The target is an HTH AraC/XylS-type domain-containing protein from Bacteroidota, possibly just one domain of it: MTNVIEETILPTILVSDIDNAKREGIYRMSDVQLMQKVYDYILDNLDKPLPTLKELSRIFGTNEYKLKYGFKYLFKTSIYQFYNIKRLKKAHLLIQQTTIQLKEIALMFGFTTYPNFSKAFKKLFGYSPNDIKRKL

The starting binder is a nanobody, numbered sequentially along its chain: DVQLVESGGGLVQPGGSLRLSCAASESYLIDHIAAWYRQGPGEQRELVAVISPTDVAFYADSVKGRFTISRDNAKNMVYLLMSNLRPEDTAVYYCNRLFSGPWGQGTQVTVSS

In silico complex, binder last:
Amino acid sequence: MTNVIEETILPTILVSDIDNAKREGIYRMSDVQLMQKVYDYILDNLDKPLPTLKELSRIFGTNEYKLKYGFKYLFKTSIYQFYNIKRLKKAHLLIQQTTIQLKEIALMFGFTTYPNFSKAFKKLFGYSPNDIKRKL
Amino acid sequence: DVQLVESGGGLVQPGGSLRLSCAASESYLIDHIAAWYRQGPGEQRELVAVISPTDVAFYADSVKGRFTISRDNAKNMVYLLMSNLRPEDTAVYYCNRLFSGPWGQGTQVTVSS
């Protein structure tokens, strides 16, 4: 006699979303709120060196696992990549809106050399900082 | 200028359902945690639900199991499906980024017999 095995799909769909969040250190709304505070802190401090995960964990009263995996789970990107993308976007705006020299803009956002800034900028935008039409 | 337009509120009987919509200026909610808040008569604005850019959602205990937040990033829209509504859900509902202003006009939800 053949046995029919019933497979329940619904718990798998719901469990995968909840289990993924828990695996990444996100259990409750207060975890989401905490990661948003980290997000906002980074945006308010783009002109400063990014603290290490250890330093951020002390500042925010959390652990490095949640900062590394929970942040990425909620925002699709790591804290470091988020910081780097946002400082390059802010540099892009400053280039468009001012006549400040490109080397100075790179230094303002913590790039130690212009070639490193230009390489990171080109990787993100697909063109170099020199290609931007600048306002007078 | 940021524009937030909440809609979909109305008068509904207890046990009823409503679907709220939040239309935001292009890109305002993209890459941000979106939230629904509510403010009842004489009360402080309280957080009701949040949803991450990756569709991870969490709820206040008072609405868990009855409300569902969702987002459509292509349309820059956020929704709140409210089911099994109770009189204590009566409030003006607002959407925004989590921990952010400015605020829209909100949409009134009134649950009464």
């Amino acid at each position: 006699m053949t046995n029919v095995i019933e497979e329940t799909i619904l718990p798998t769909i719901l469990v995968s979303d909840i289990d993924n969040a828990k695996r990444e250190g996100i259990y409750r709304m207060s975890d989401v709120q905490l990661m948003q505070k980290v997000y906002d802190y980074i945006l308010d401090n783009l002109d400063k060196p990014l603290p290490t995960l250890k330093e951020l964990s002390r500042i925010f009263g959390t652990n490095e696992y949640k900062l590394k995996y929970g942040f990425k789970y909620l925002f699709k990107t790591s804290i470091y990549q988020f910081y780097n993308i946002k400082r390059l976007k802010k540099a892009h705006l400053l280039i468009q809106q001012t006549t400040i020299q490109l080397k100075e803009i790179a230094l303002m956002f913590g790039f130690t050399t212009y070639p490193n800034f230009s390489k990171a900028f080109k990787k993100l935008f697909g063109y170099s900082p020199n290609d931007i039409k600048r306002k007078l | 200028d940021v524009q937030l337009v909440e809609s979909g509120g109305g008068l509904v009987q207890p046990g009823g359902s409503l679907r709220l919509s939040c239309a935001a200026s292009e890109s305002y909610l993209i890459d941000h945690i979106a939230a629904w808040y509510r403010q009842g008569p004489g009360e402080q604005r309280e957080l009701v639900a949040v949803i991450s850019p990756t569709d991870v959602a969490f709820y206040a205990d008072s609405v868990k199991g009855r409300f569902t937040i969702s987002r459509d990033n292509a349309k820059n829209m956020v929704y709140l499906l409210m089911s099994n509504l109770r009189p204590e859900d009566t409030a003006v509902y607002y959407c925004n980024r989590l921990f952010s202003g400015p605020w829209g006009q909100g949409t009134q939800v009134t649950v009464s017999s």

The site combines the target's helical residues Met29, Val32, Gln33, Gln36, Lys37, Tyr39, Asp40 and Tyr73 to Phe75 with loop residues Ile26 to Arg28 and Lys76. Each round tests one swap on the baseline, the best design so far. Every structure and binding effect here is computed, not measured.

## Round 1: F58Y

The binder's Phe58, in CDR2, lies against target Ile26, Tyr27, Arg28, Met29 and Val32. F58Y is predicted to reduce affinity. No reliable pose emerges, but the added hydroxyl may sit poorly on this largely greasy patch.

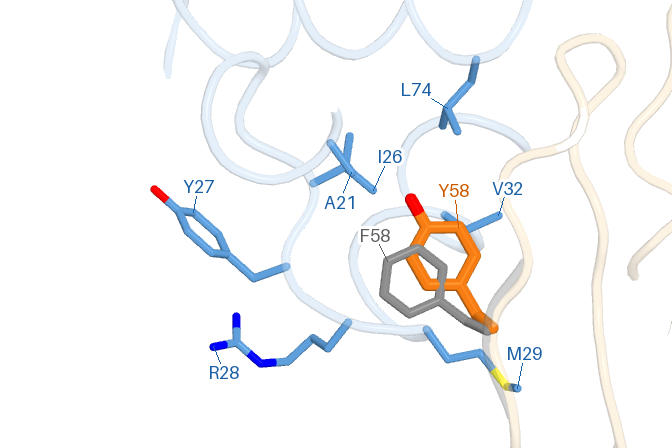
F58Y overlaid on the baseline pose near Ile26 and Met29, with the old side chain gray, the new one orange and target residues blue. These views use one predicted model apiece and draw its polar contacts as dashes; only those that persist from model to model count as bonds in the text.

## Round 2: S52T

Ser52, also in CDR2, rests on target Leu74. With S52T in place, the modelled binder falls far below the baseline. Its placement is uncertain; threonine's extra methyl may crowd a tight spot.

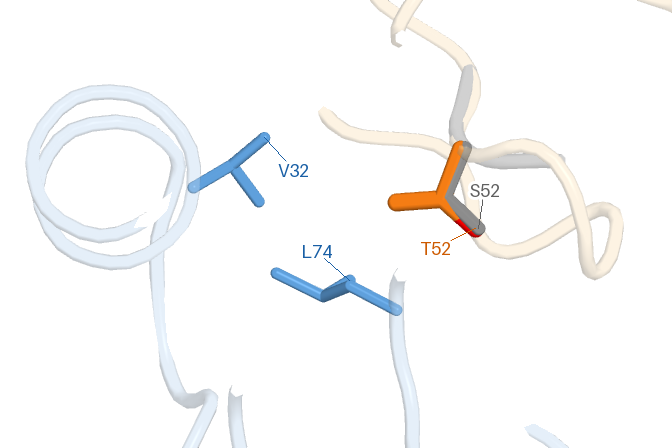
S52T overlaid on the baseline pose, beside Val32 and Leu74.

## Round 3: I33Q

In CDR1, Ile33 packs against target Val32, Gln36 and Phe75. The computed verdict on I33Q is detrimental, with no dependable pose. A polar amide probably replaces isoleucine's close-fitting hydrocarbon poorly.

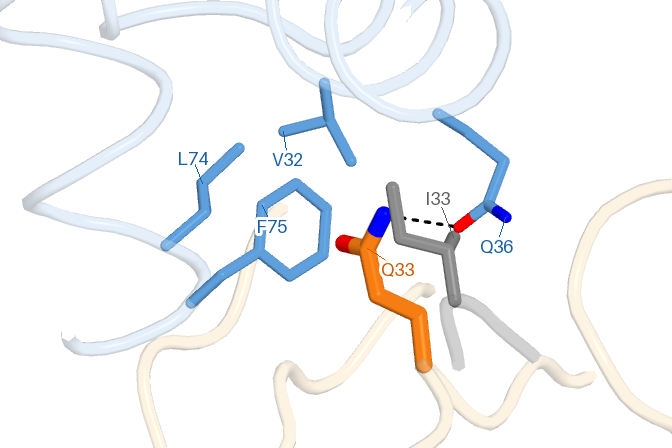
I33Q beside Val32, Gln36 and Phe75.

## Round 4: P53M

Pro53 in CDR2 touches target Phe75. Predicted affinity drops after P53M, and the binding geometry is unresolved. Methionine is hydrophobic too, so the loss may lie in proline's compact ring and its restraint on the loop.

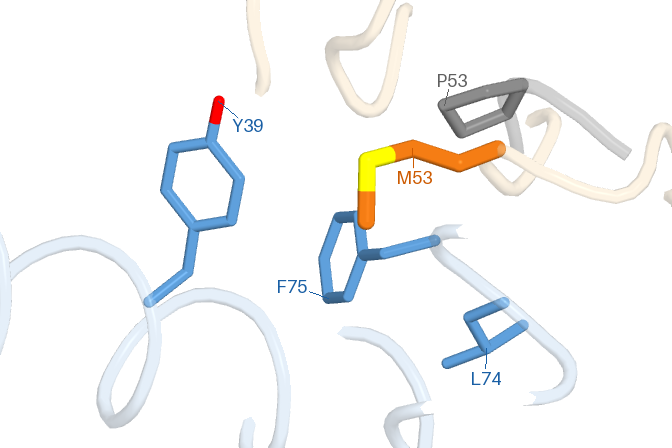
P53M overlaid on the baseline pose, near Tyr39, Leu74 and Phe75.

## Round 5: I33R

This swap puts arginine where Ile33 meets target Val32, Gln36 and Phe75. I33R is expected to weaken binding. Without a trustworthy pose, we can only infer that a long, charged side chain fits badly between valine and phenylalanine.

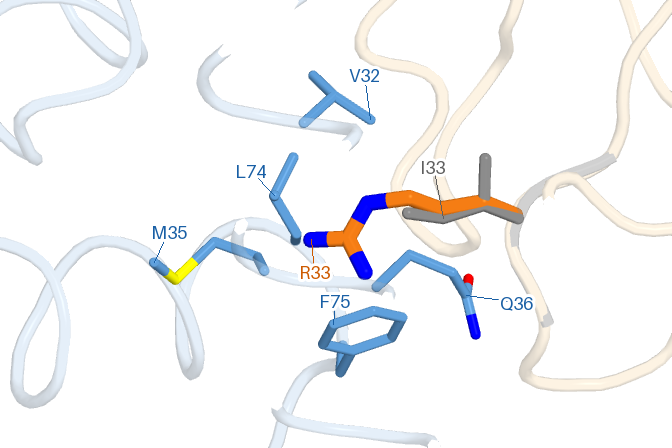
I33R near Val32, Met35, Gln36 and Phe75.

## Round 6: S52V

Valine replaces Ser52 against target Leu74. With S52V, the binder is predicted to trail the baseline badly and has no settled pose. Threonine and valine both branch next to the backbone, which suggests a lack of room whether or not the hydroxyl stays.

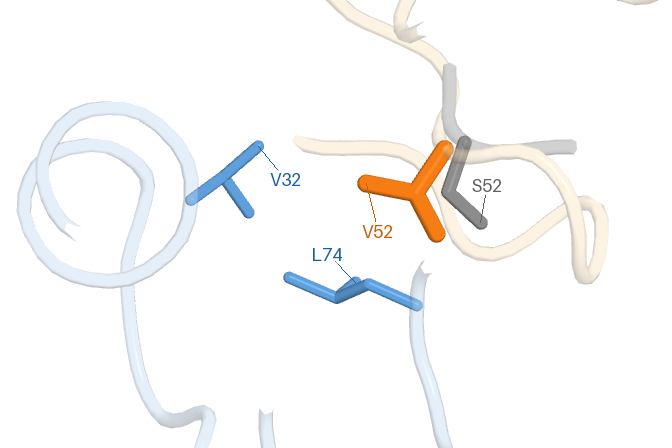
S52V overlaid on the baseline pose, next to Val32 and Leu74.

## Round 7: Y59D

Tyr59 in CDR2 only grazes target Met29. Y59D is computed to be beneficial and becomes the baseline. Asp59 is just as peripheral, so the contacts do not explain the gain.

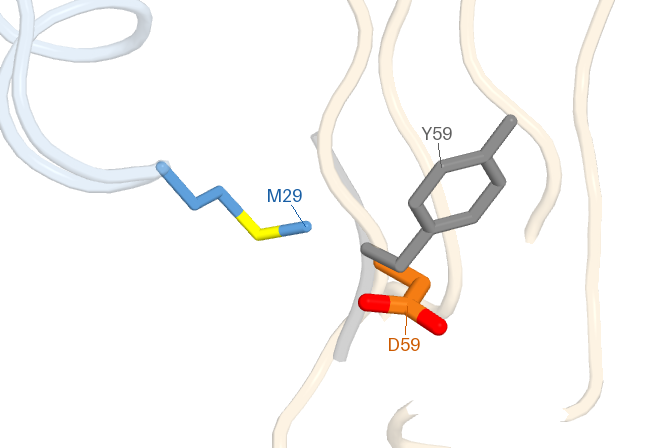
Y59D with the target's Met29.

## Round 8: H32N

In the current baseline, His32 of CDR1 leans on target Tyr39. Modelled affinity improves after H32N, and the swap is kept.

Asn32 still touches Tyr39 and adds a hydrogen bond to target Gln36. The binder's Ile33 also gains a backbone hydrogen bond to Gln36, while its Arg97 forms a salt bridge with target Asp40. The smaller amide may let both loops settle against the helix's polar side chains.

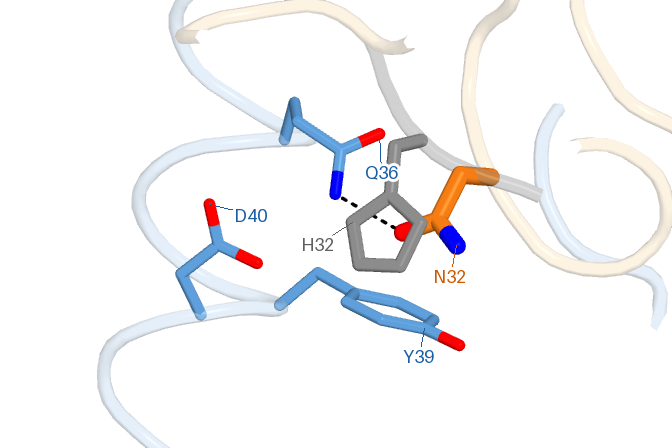
H32N among Gln36, Tyr39 and Asp40.

## Round 9: T54V

Thr54 in CDR2 hydrogen-bonds to the backbone of target Tyr73 and Leu74 and touches Lys76. T54V is predicted to cut affinity sharply, leaving no credible pose. Valine has nearly threonine's shape but no hydroxyl, which points to those hydrogen bonds as the likely loss.

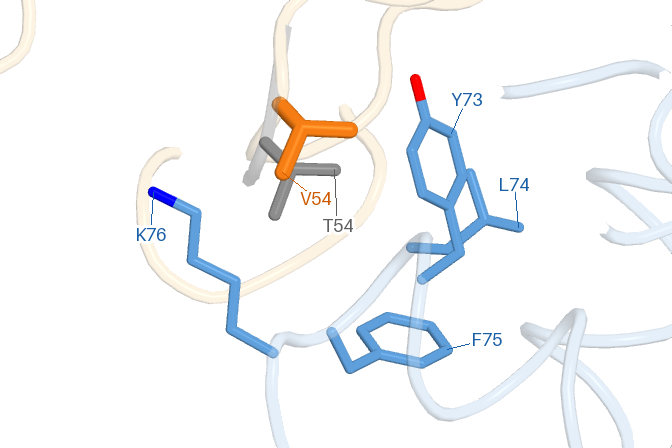
T54V beside Tyr73, Leu74, Phe75 and Lys76.

## Round 10: P53V

Valine takes over from Pro53, which contacts target Phe75. With P53V, the modelled binder greatly underperforms the baseline and cannot be placed reliably. As with methionine, hydrophobicity alone seems no substitute for proline's ring.

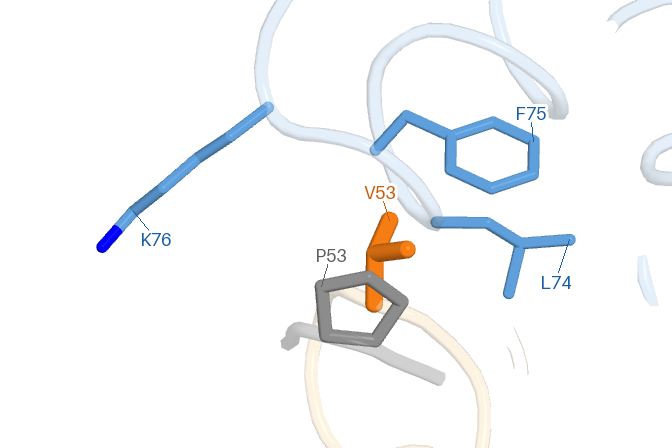
P53V overlaid on the baseline pose, near Leu74, Phe75 and Lys76.

## Round 11: V56M

Val56 in CDR2 nestles against target Tyr73 and Leu74. The computed verdict on V56M is strongly detrimental. The pose is uncertain, but a long, flexible side chain may fit less snugly than compact valine.

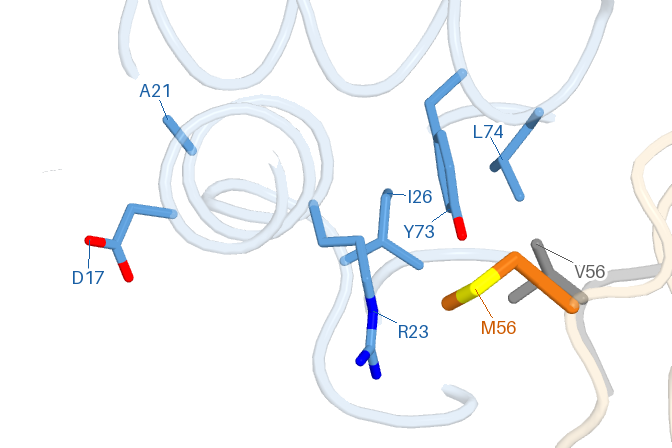
V56M near Ile26, Tyr73 and Leu74.

## Round 12: V56N

Asparagine replaces Val56 at the same target pair, Tyr73 and Leu74. Predicted affinity falls steeply after V56N, again without a dependable pose. Asparagine is short but polar, so together with methionine it suggests a need for both compactness and hydrophobicity.

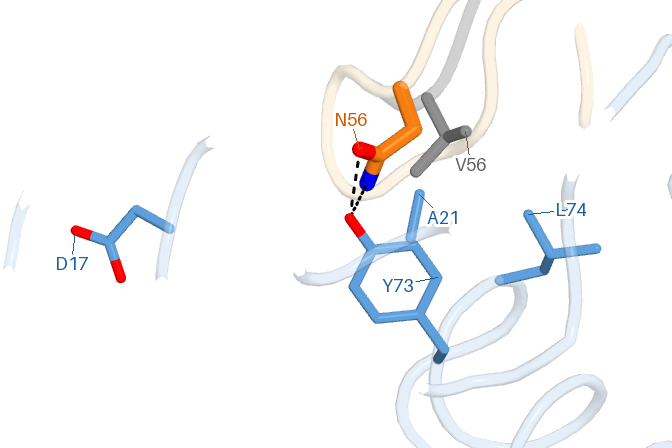
V56N near Asp17, Ala21, Tyr73 and Leu74.

## Round 13: R97N

Arg97 in CDR3 forms the salt bridge with target Asp40. R97N is expected to lower affinity. Asn97 makes no lasting target contact and the binder shifts, probably because a short, neutral side chain lacks the reach and charge to hold Asp40.

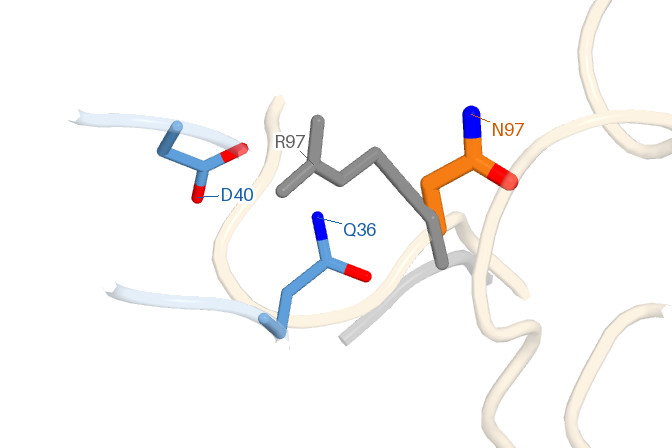
R97N with Gln36 and Asp40.

## Round 14: I33L

Ile33 packs on target Val32, Gln36 and Phe75, and its backbone now bonds to Gln36. With I33L, the binder is predicted to fall well short of the baseline, and no convincing pose remains. Leucine is equally large and similarly greasy but branches farther out. All three swaps here suggest that isoleucine's exact shape matters.

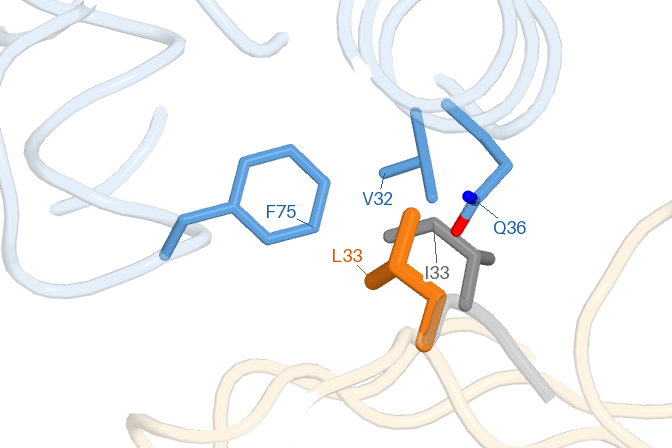
I33L against Val32, Gln36 and Phe75.

## Round 15: F99H

Phe99 in CDR3 lies across target Gln33, Gln36 and Lys37. F99H is computed to be beneficial and joins the baseline. His99 keeps all three contacts and adds a hydrogen bond to the backbone of Gln33. A ring that can both pack and hydrogen-bond plausibly suits these polar neighbours better.

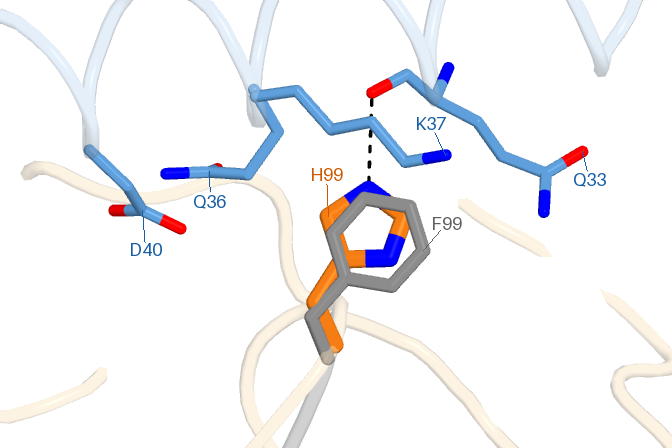
F99H beside Gln33, Gln36, Lys37 and Asp40.

## Round 16: F58M

Phe58 still covers target Ile26 through Met29, plus Val32. Predicted affinity rises after F58M, which is carried forward.

Met58 keeps Ile26, Arg28 and Met29 but gives up Tyr27 and Val32, while the binder's Thr54 gains contact with target Phe75. A flexible hydrophobic side chain may let CDR2 seat better than a rigid ring does, despite touching less.

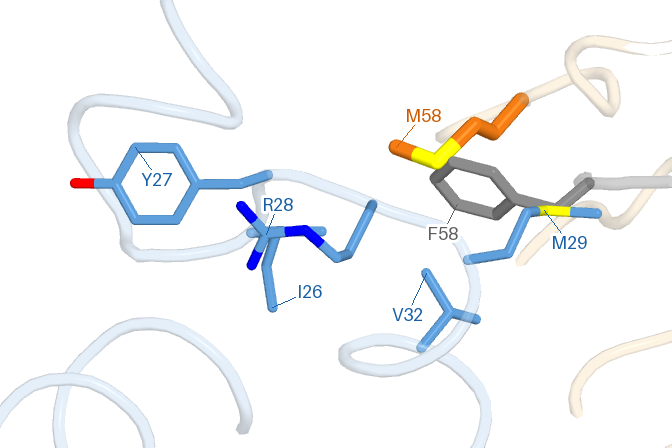
F58M near Ile26, Tyr27, Arg28, Met29 and Val32.

## Round 17: M58S

Serine replaces Met58, which rests on target Ile26, Arg28 and Met29. M58S is predicted to weaken binding greatly, with no reliable pose. Serine is probably too small and polar to cover the patch. Like tyrosine, it brings a hydroxyl where the better variants are nonpolar.

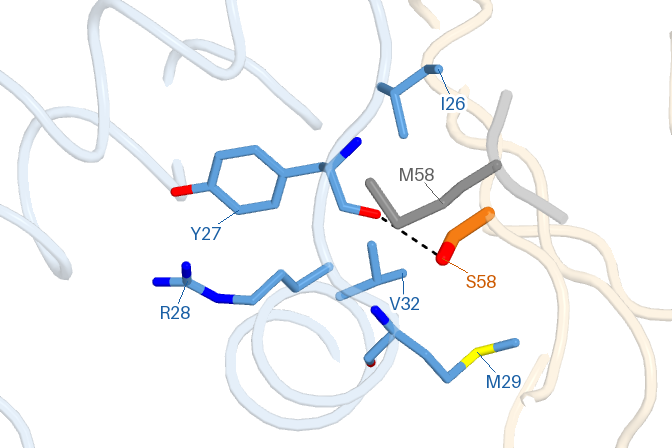
M58S near Ile26, Arg28 and Met29.

## The resulting design

The best design carries H32N, F58M, Y59D and F99H. It has a confidently modelled interface and is predicted to bind far better than the start: DVQLVESGGGLVQPGGSLRLSCAASESYLIDNIAAWYRQGPGEQRELVAVISPTDVAMDADSVKGRFTISRDNAKNMVYLLMSNLRPEDTAVYYCNRLHSGPWGQGTQVTVSS

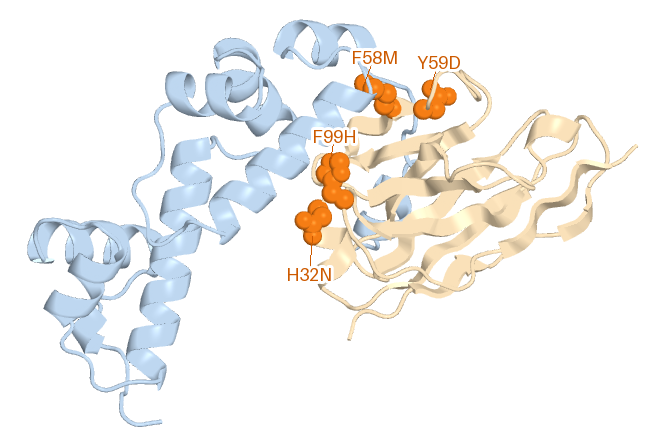
The final complex, with the target pale blue, the binder pale orange and the changed side chains as orange spheres.

Around the target's Tyr73 to Phe75, the predictions favor a precise fit: the binder's Ile33, small Ser52, rigid Pro53 and compact Val56, with Thr54 offering a hydroxyl to the target backbone. They argue against even conservative swaps here, including leucine at 33, threonine at 52 and valine at 54.

Near the target's Ile26 and Met29, they favor a sizeable, flexible nonpolar side chain at binder position 58 and disfavor tyrosine or serine. Aspartate is preferred to tyrosine at 59, for unclear reasons. The binder's Leu47, Val50 and Leu98 add packing and the Asp31 backbone bonds to target Tyr39, though these positions are untested.

Along the target's helix from Gln33 to Asp40, the predictions favor polar partners: Asn32 for Gln36, His99 for the Gln33 backbone, and the long, positive Arg97 for Asp40. A design is expected to do best when it supplies these bonds while preserving the close fit around the target's Leu74 and Phe75.